User: A phenylalanine on one helix of my target, a YCII-related domain-containing protein from the Terrabacteria group, sits ringed by minibinder side chains.

Target: MAKYAFLFIDDGVDYQGAPTPEQQKVYADIFKWFETNGGRIVDGGAELQPTRTATTIRHPNGKATVMDGPFIEAKESVGGYTIFELPDREAAIALAKTWPGHAVEVRSLVEQRDDQNVPADLARR

Starting binder: SRLAERYRRIFWASYRFIRLFNGKMSLDELKEKLRSDDEDERVYAFMRFGDLYGDDDELFEEALRIYLSKR

A model of the two together, with the target as the first chain:
Amino acid sequence: MAKYAFLFIDDGVDYQGAPTPEQQKVYADIFKWFETNGGRIVDGGAELQPTRTATTIRHPNGKATVMDGPFIEAKESVGGYTIFELPDREAAIALAKTWPGHAVEVRSLVEQRDDQNVPADLARR
Amino acid sequence: SRLAERYRRIFWASYRFIRLFNGKMSLDELKEKLRSDDEDERVYAFMRFGDLYGDDDELFEEALRIYLSKR
Repeated sequence: MAKYAFLFIDDGVDYQGAPTPEQQKVYADIFKWFETNGGRIVDGGAELQPTRTATTIRHPNGKATVMDGPFIEAKESVGGYTIFELPDREAAIALAKTWPGHAVEVRSLVEQRDDQNVPADLARR
Repeated sequence: SRLAERYRRIFWASYRFIRLFNGKMSLDELKEKLRSDDEDERVYAFMRFGDLYGDDDELFEEALRIYLSKR
């Protein structure tokens, strides 16, 4: 068993008004997807506000700079996330292929190992 | 109930990624749509119900009973 972050990707389209029947079907399929797979969730995650609300802070040469906007300008963006516990990478990919939304990026979580012969200064990275 | 608690977690996990529009929809209209012959309409109606009335435990459990009776 390992933990996988599912980073749900928005398509960058600004939807207005009531959802169309086709959009409602996608939303229903998303609920059913969580209904089917909810037992594997270990962290339900969160929804993020749009990238236009983001602020990016960078530390070139140890001094903070503050910029309005996301760290990268792109049409797509991470809109939310959920953490699943799954047997392996193949299981995570298989689950992700069933996602009815626009897109999802799957990334395994780093597992901290205290039993390694890792010097204390390296274990803190 | 335990089943209602499970469905609250499912609702909140899915809710974050779903756009809902609850404009001019009454409680009676939502209950009618929860009984629709169209599964996608029932599911979407349950999500709208959770958004509008989810804080009311008795109403949420009633909606869940209706939703599951047709599932």

What surrounds it?

Reply: That is target F31, met by binder helices 1 and 3. All structures and binding effects here are computed, with nothing measured. Each step mutates the reference, the best binder so far.

User: With R71L, is binding tightened or loosened?

Reply: Greatly loosened, by the look of the prediction. Binder R71, at the chain's end, forms a salt bridge with target E35 that leucine cannot make. That loss may be responsible, though no reliable bound structure emerges. The start remains the reference.

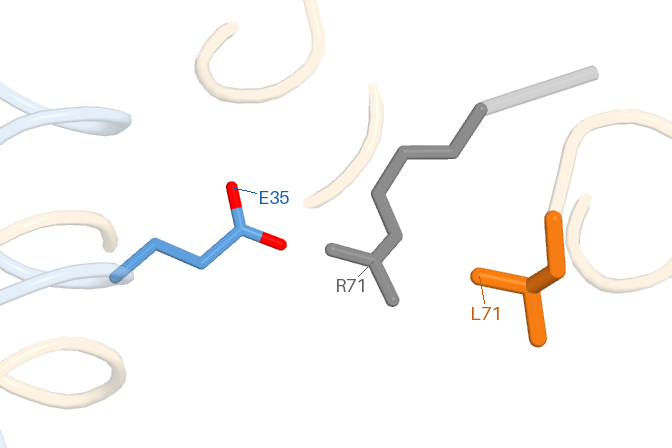
R71L near target E35, with the old side chain gray, the new one orange and target residues blue. Here and below, any dashes link polar atoms that lie close in one sampled model; the text follows the consensus of the predictions, so the two can differ.

User: Does R16K/I18V/E39M/D40G make it bind better?

Reply: No, predicted binding is worse. Binder K16 gains hydrogen bonds to target G44 and T82, but the smaller V18 loses target I30 and F31, and helix 3 gives up its salt bridges to target K25 and K32. No single mutation can be blamed.

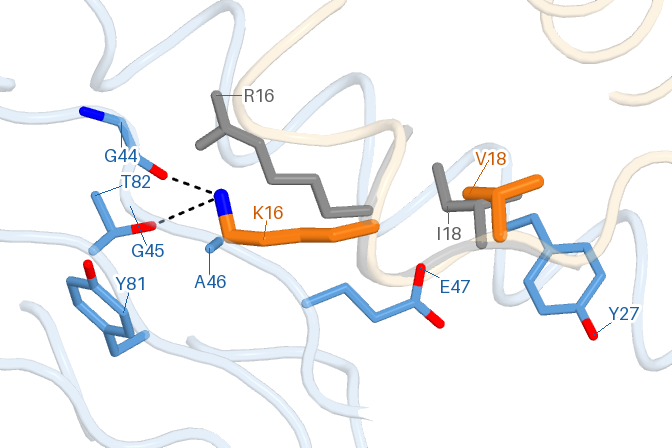
R16K and I18V with target Y27, G44, E47 and T82.

User: Tag A13S/R16K/F17L/Y67F as better, worse or tie.

Reply: Worse, by a large predicted margin. The original residues touch target F8, F34, E47 and W99, and binder Y67 hydrogen-bonds to target E35. The variant cannot be placed confidently, so the cause stays open.

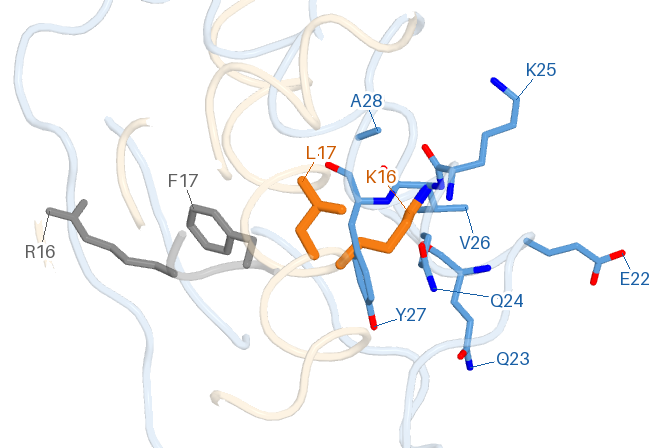
R16K and F17L with target residues E22 through A28.

User: Would F21N make the binder better?

Reply: Probably not; predicted binding looks unchanged. Binder loop residue F21 rests against target A18, while asparagine only grazes A18 and P19. The ring seems dispensable, but the reference stays.

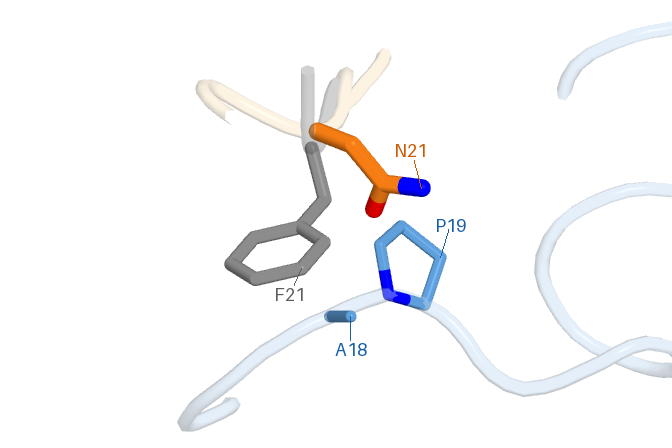
F21N beside target A18 and P19.

User: Tell me whether Y7K/D40Q/Y44S/M47L affects binding.

Reply: It seems to: modelled binding weakens sharply, leaving no dependable complex. Binder Y7, Y44 and M47 together cover target Y27 and F31, while D40 pairs with target lysines. Disturbing that aromatic cover is a plausible cause.

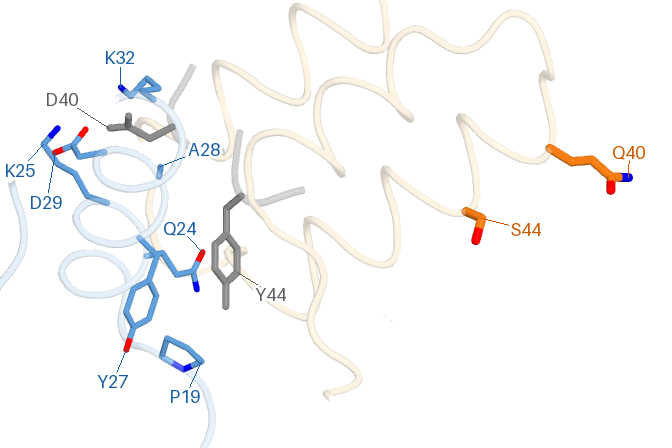
D40Q and Y44S with target Q24, K25, Y27 and K32.

User: Is I10E/R16L/R19A/Y44R an improvement or a regression?

Reply: A large predicted regression, with the binder's placement uncertain. Charges replace binder I10, against target F31 and F34, and binder Y44, against target Y27, which probably suits those rings poorly. The arginines touching target E47 and Y15 also go.

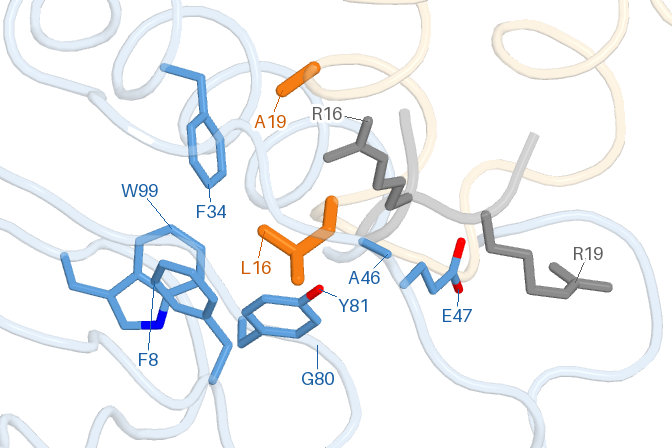
R16L and R19A with target F8, F34, E47 and W99.

User: Does F17S tighten or loosen binding?

Reply: It loosens it, going by the prediction. From helix 1, binder F17 reaches target F8, F34 and W99. Serine keeps only F34, apparently too small to span this aromatic cluster. Binder R19 also loses its contacts.

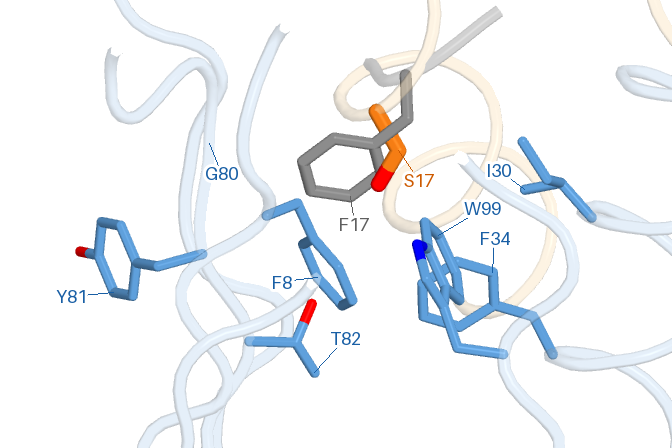
F17S among target F8, F34 and W99.

User: Does F11W/R19S/D40Y/V43S improve binding?

Reply: No, it is expected to bind worse. Binder S19 loses target Y15 and G17, Y40 forfeits the salt bridges, and S43 no longer reaches target F31 or K32. Binder W11 only brushes F31, as before, offering little apparent compensation.

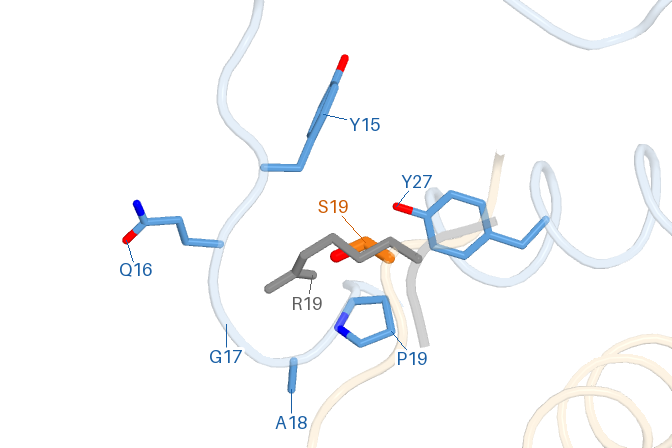
R19S with target Y15, G17 and Y27.

User: Better, worse or tie for A13L?

Reply: Better, and by far in the prediction. On binder helix 1, alanine touches only target F34; leucine also reaches target I41 and G44, probably filling spare room with nonpolar surface. Binder R9 now meets I41 too, and R16 gains hydrogen bonds to the target backbone at A46 and Y81. This becomes the reference.

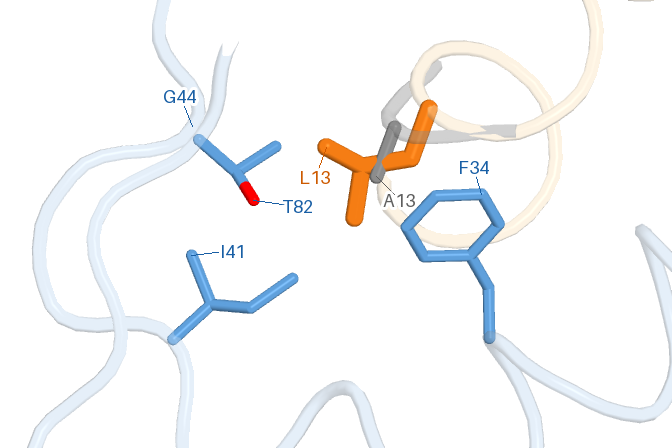
A13L with target F34, I41 and G44.

User: Would F17Y/R19L/E39K/F46M make the binder better?

Reply: Probably not; it is predicted to be far worse, without a trustworthy structure. Possible costs include a hydroxyl in the target's aromatic cluster, binder R19's lost hydrogen bonds, a positive charge facing target K32 and altered packing on target F31.

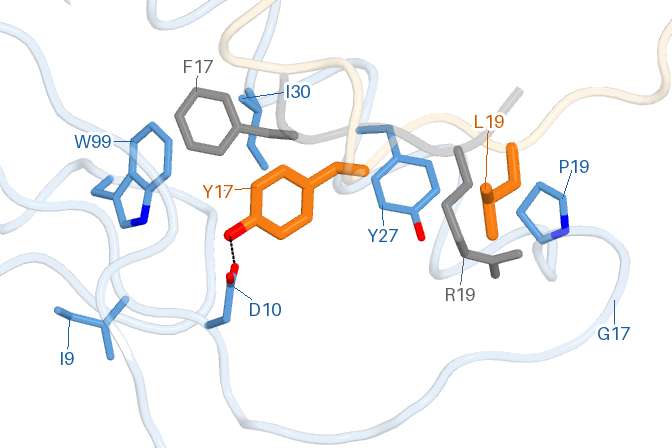
R19L and F17Y with target G17, Y27, I30 and W99.

User: Tell me whether I10M affects binding.

Reply: It seems to: computed binding weakens greatly. Binder I10, on helix 1, lies against target F31, F34 and E35; methionine keeps only E35. Being hydrophobic is apparently insufficient here, and a compact, branched shape may matter.

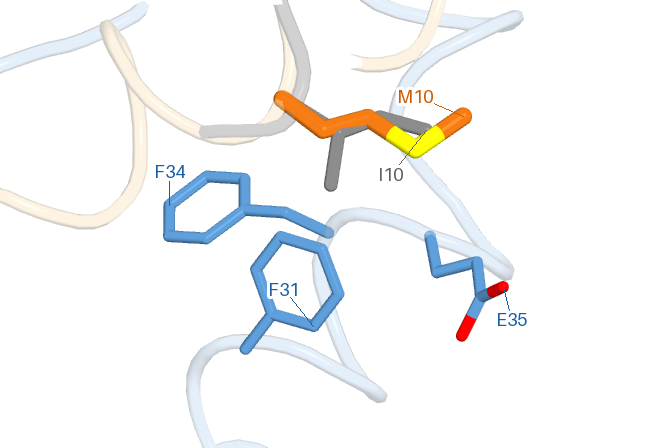
I10M with target F31, F34 and E35.

User: Is F21Y an improvement or a regression?

Reply: A severe regression in predicted binding, with no settled arrangement. Binder F21 touches target G17 and A18. The added hydroxyl might not fit, but the contacts don't explain so large an effect.

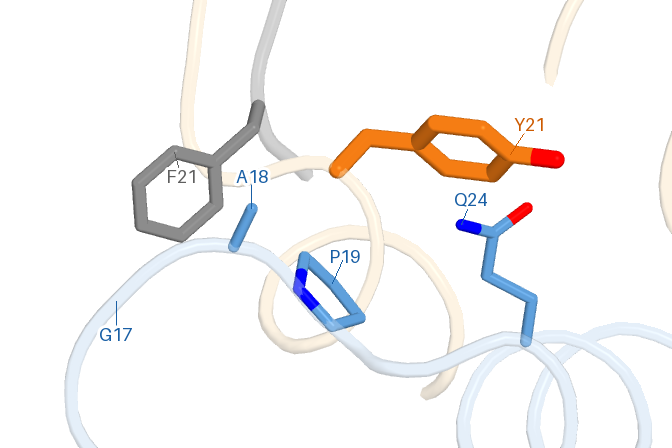
F21Y with target G17, A18 and P19.

User: With D40S, is binding tightened or loosened?

Reply: Seemingly neither, as modelled. Binder D40, on helix 3, forms salt bridges with target K25 and K32 but sits near the like-charged target D29. Serine simply touches K25, so lost attraction and relieved repulsion may cancel. The reference keeps D40.

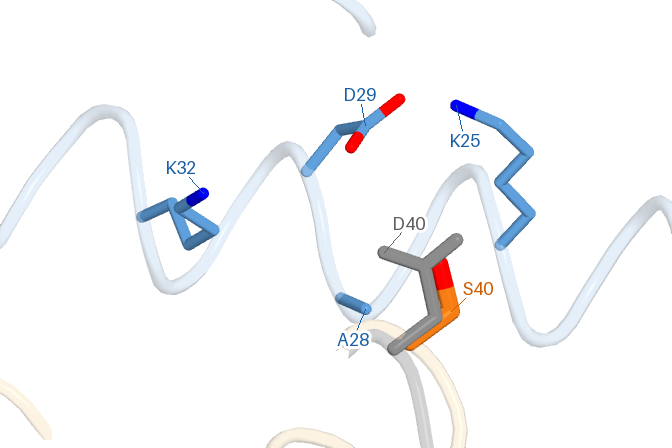
D40S with target K25, D29 and K32.

User: Does R9A/R16A/F17H/V43I make it bind better?

Reply: No, predicted binding stays about the same. The arginines' hydrogen bonds to the target backbone disappear, but binder H17 retains target F8, I30, F34 and W99, and binder I43 keeps valine's contacts. Preserved packing may be enough. The reference is unchanged.

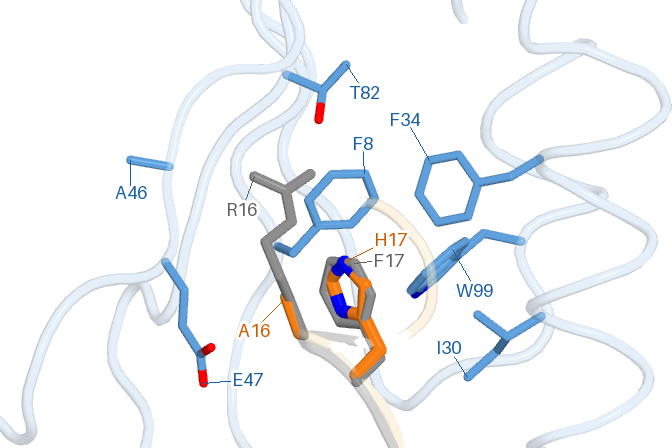
F17H and R16A with target F8, F34, E47 and W99.

User: Tag I10V/F21D/N22E/G50A as better, worse or tie.

Reply: Better, according to the prediction. Binder V10, branched like isoleucine, retains target F31, F34 and E35. Binder D21 trades target G17 and A18 for P19, while positions 22 and 50 still make no lasting contact. The contacts don't single out a cause, and all four mutations enter the new reference.

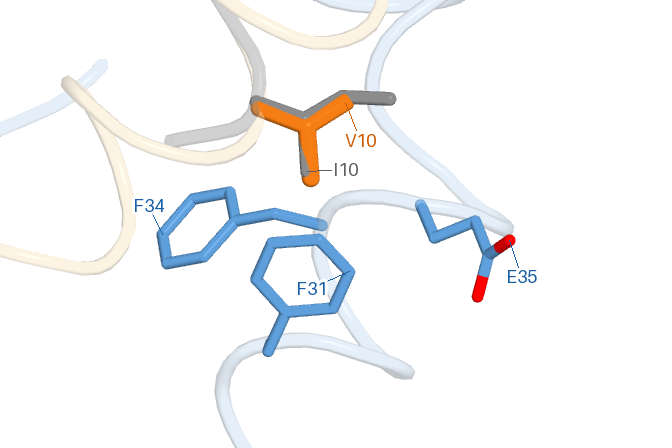
I10V with target F31, F34 and E35.

User: Would F11H/S14N/I18A/V43I make the binder better?

Reply: Probably not; the modelled result is far worse. The binder shifts: positions 14 and 18 lose target F31 and Y27 respectively, and V10 slips off F31 and E35. Binder I43 keeps its partners, and new contacts with target A46 and E47 apparently cannot compensate.

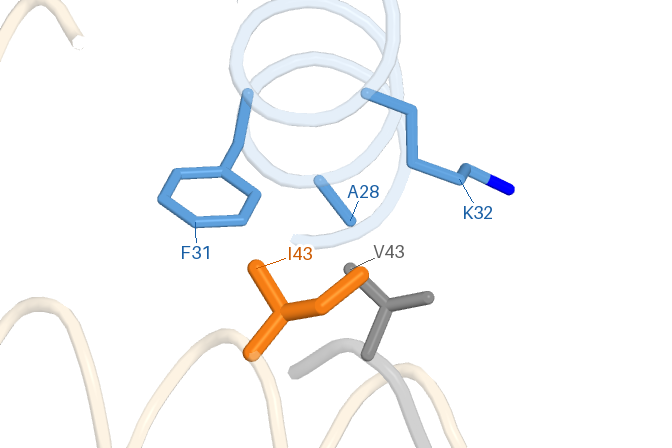
V43I with target A28, F31 and K32.

User: Tell me whether D40S affects binding in this reference.

Reply: It doesn't appear to in the prediction. Serine again exchanges the salt bridges for simple contact with target K25, suggesting they bring little net benefit. D40 stays.

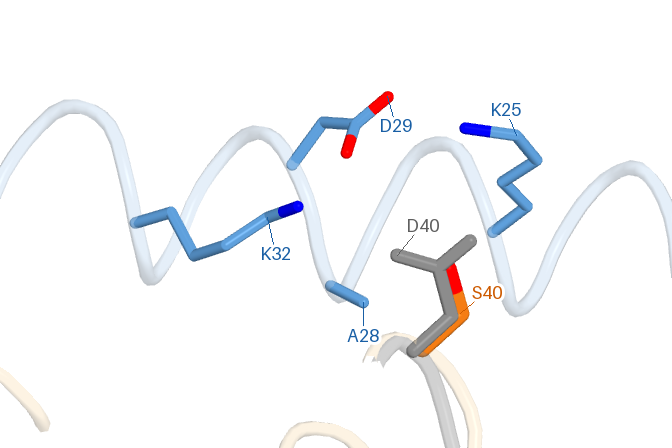
D40S beside target K25, A28, D29 and K32.

User: Is R16L/R19N/V43Y/Y44K an improvement or a regression?

Reply: A large computed regression, with no credible bound arrangement. Binder R16 and R19 supply hydrogen bonds that shorter replacements may miss, tyrosine may crowd V43's place against target A28, F31 and K32, and binder Y44's ring no longer meets target Q24. Their effects cannot be separated.

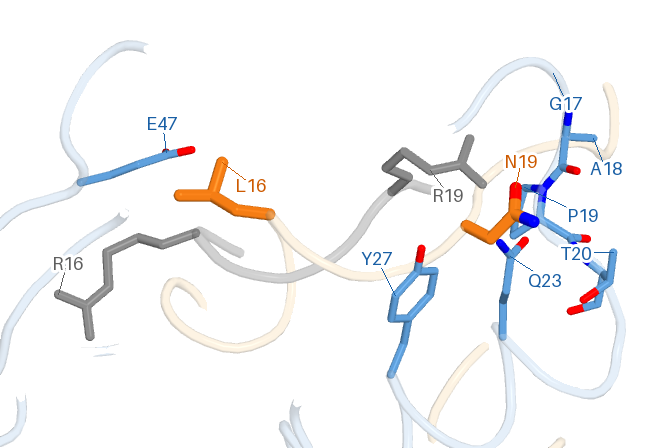
R16L and R19N with target G17, Q23, Y27 and E47.

User: Which design is best overall, and what does this target want?

Reply: The I10V/A13L/F21D/N22E/G50A design, predicted to bind far better than the start.

Final binder: SRLAERYRRVFWLSYRFIRLDEGKMSLDELKEKLRSDDEDERVYAFMRFADLYGDDDELFEEALRIYLSKR

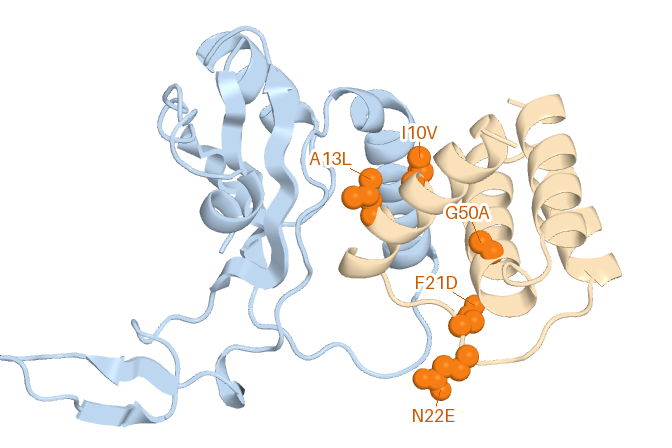
The final complex, with the target pale blue, the binder pale orange and side chains differing from the start as orange spheres.

The predictions favor closely fitted nonpolar packing around target F31 and F34. On the binder, the clearest preferences are leucine at 13, isoleucine or valine at 10, and a ring at 17: phenylalanine, or histidine in one combination. Binder Y7, I18, V43, F46 and M47 complete the cover over target F31 and Y27, and R19 hydrogen-bonds alongside, though these are only ever mutated in groups.

They also favor keeping binder R71 opposite target E35, whereas binder position 40 tolerates serine and 21 accepts small polar residues. Avoid methionine at 10, serine at 17, tyrosine at 21, leucine at 71, and combinations that strip packing from the target's aromatic rings.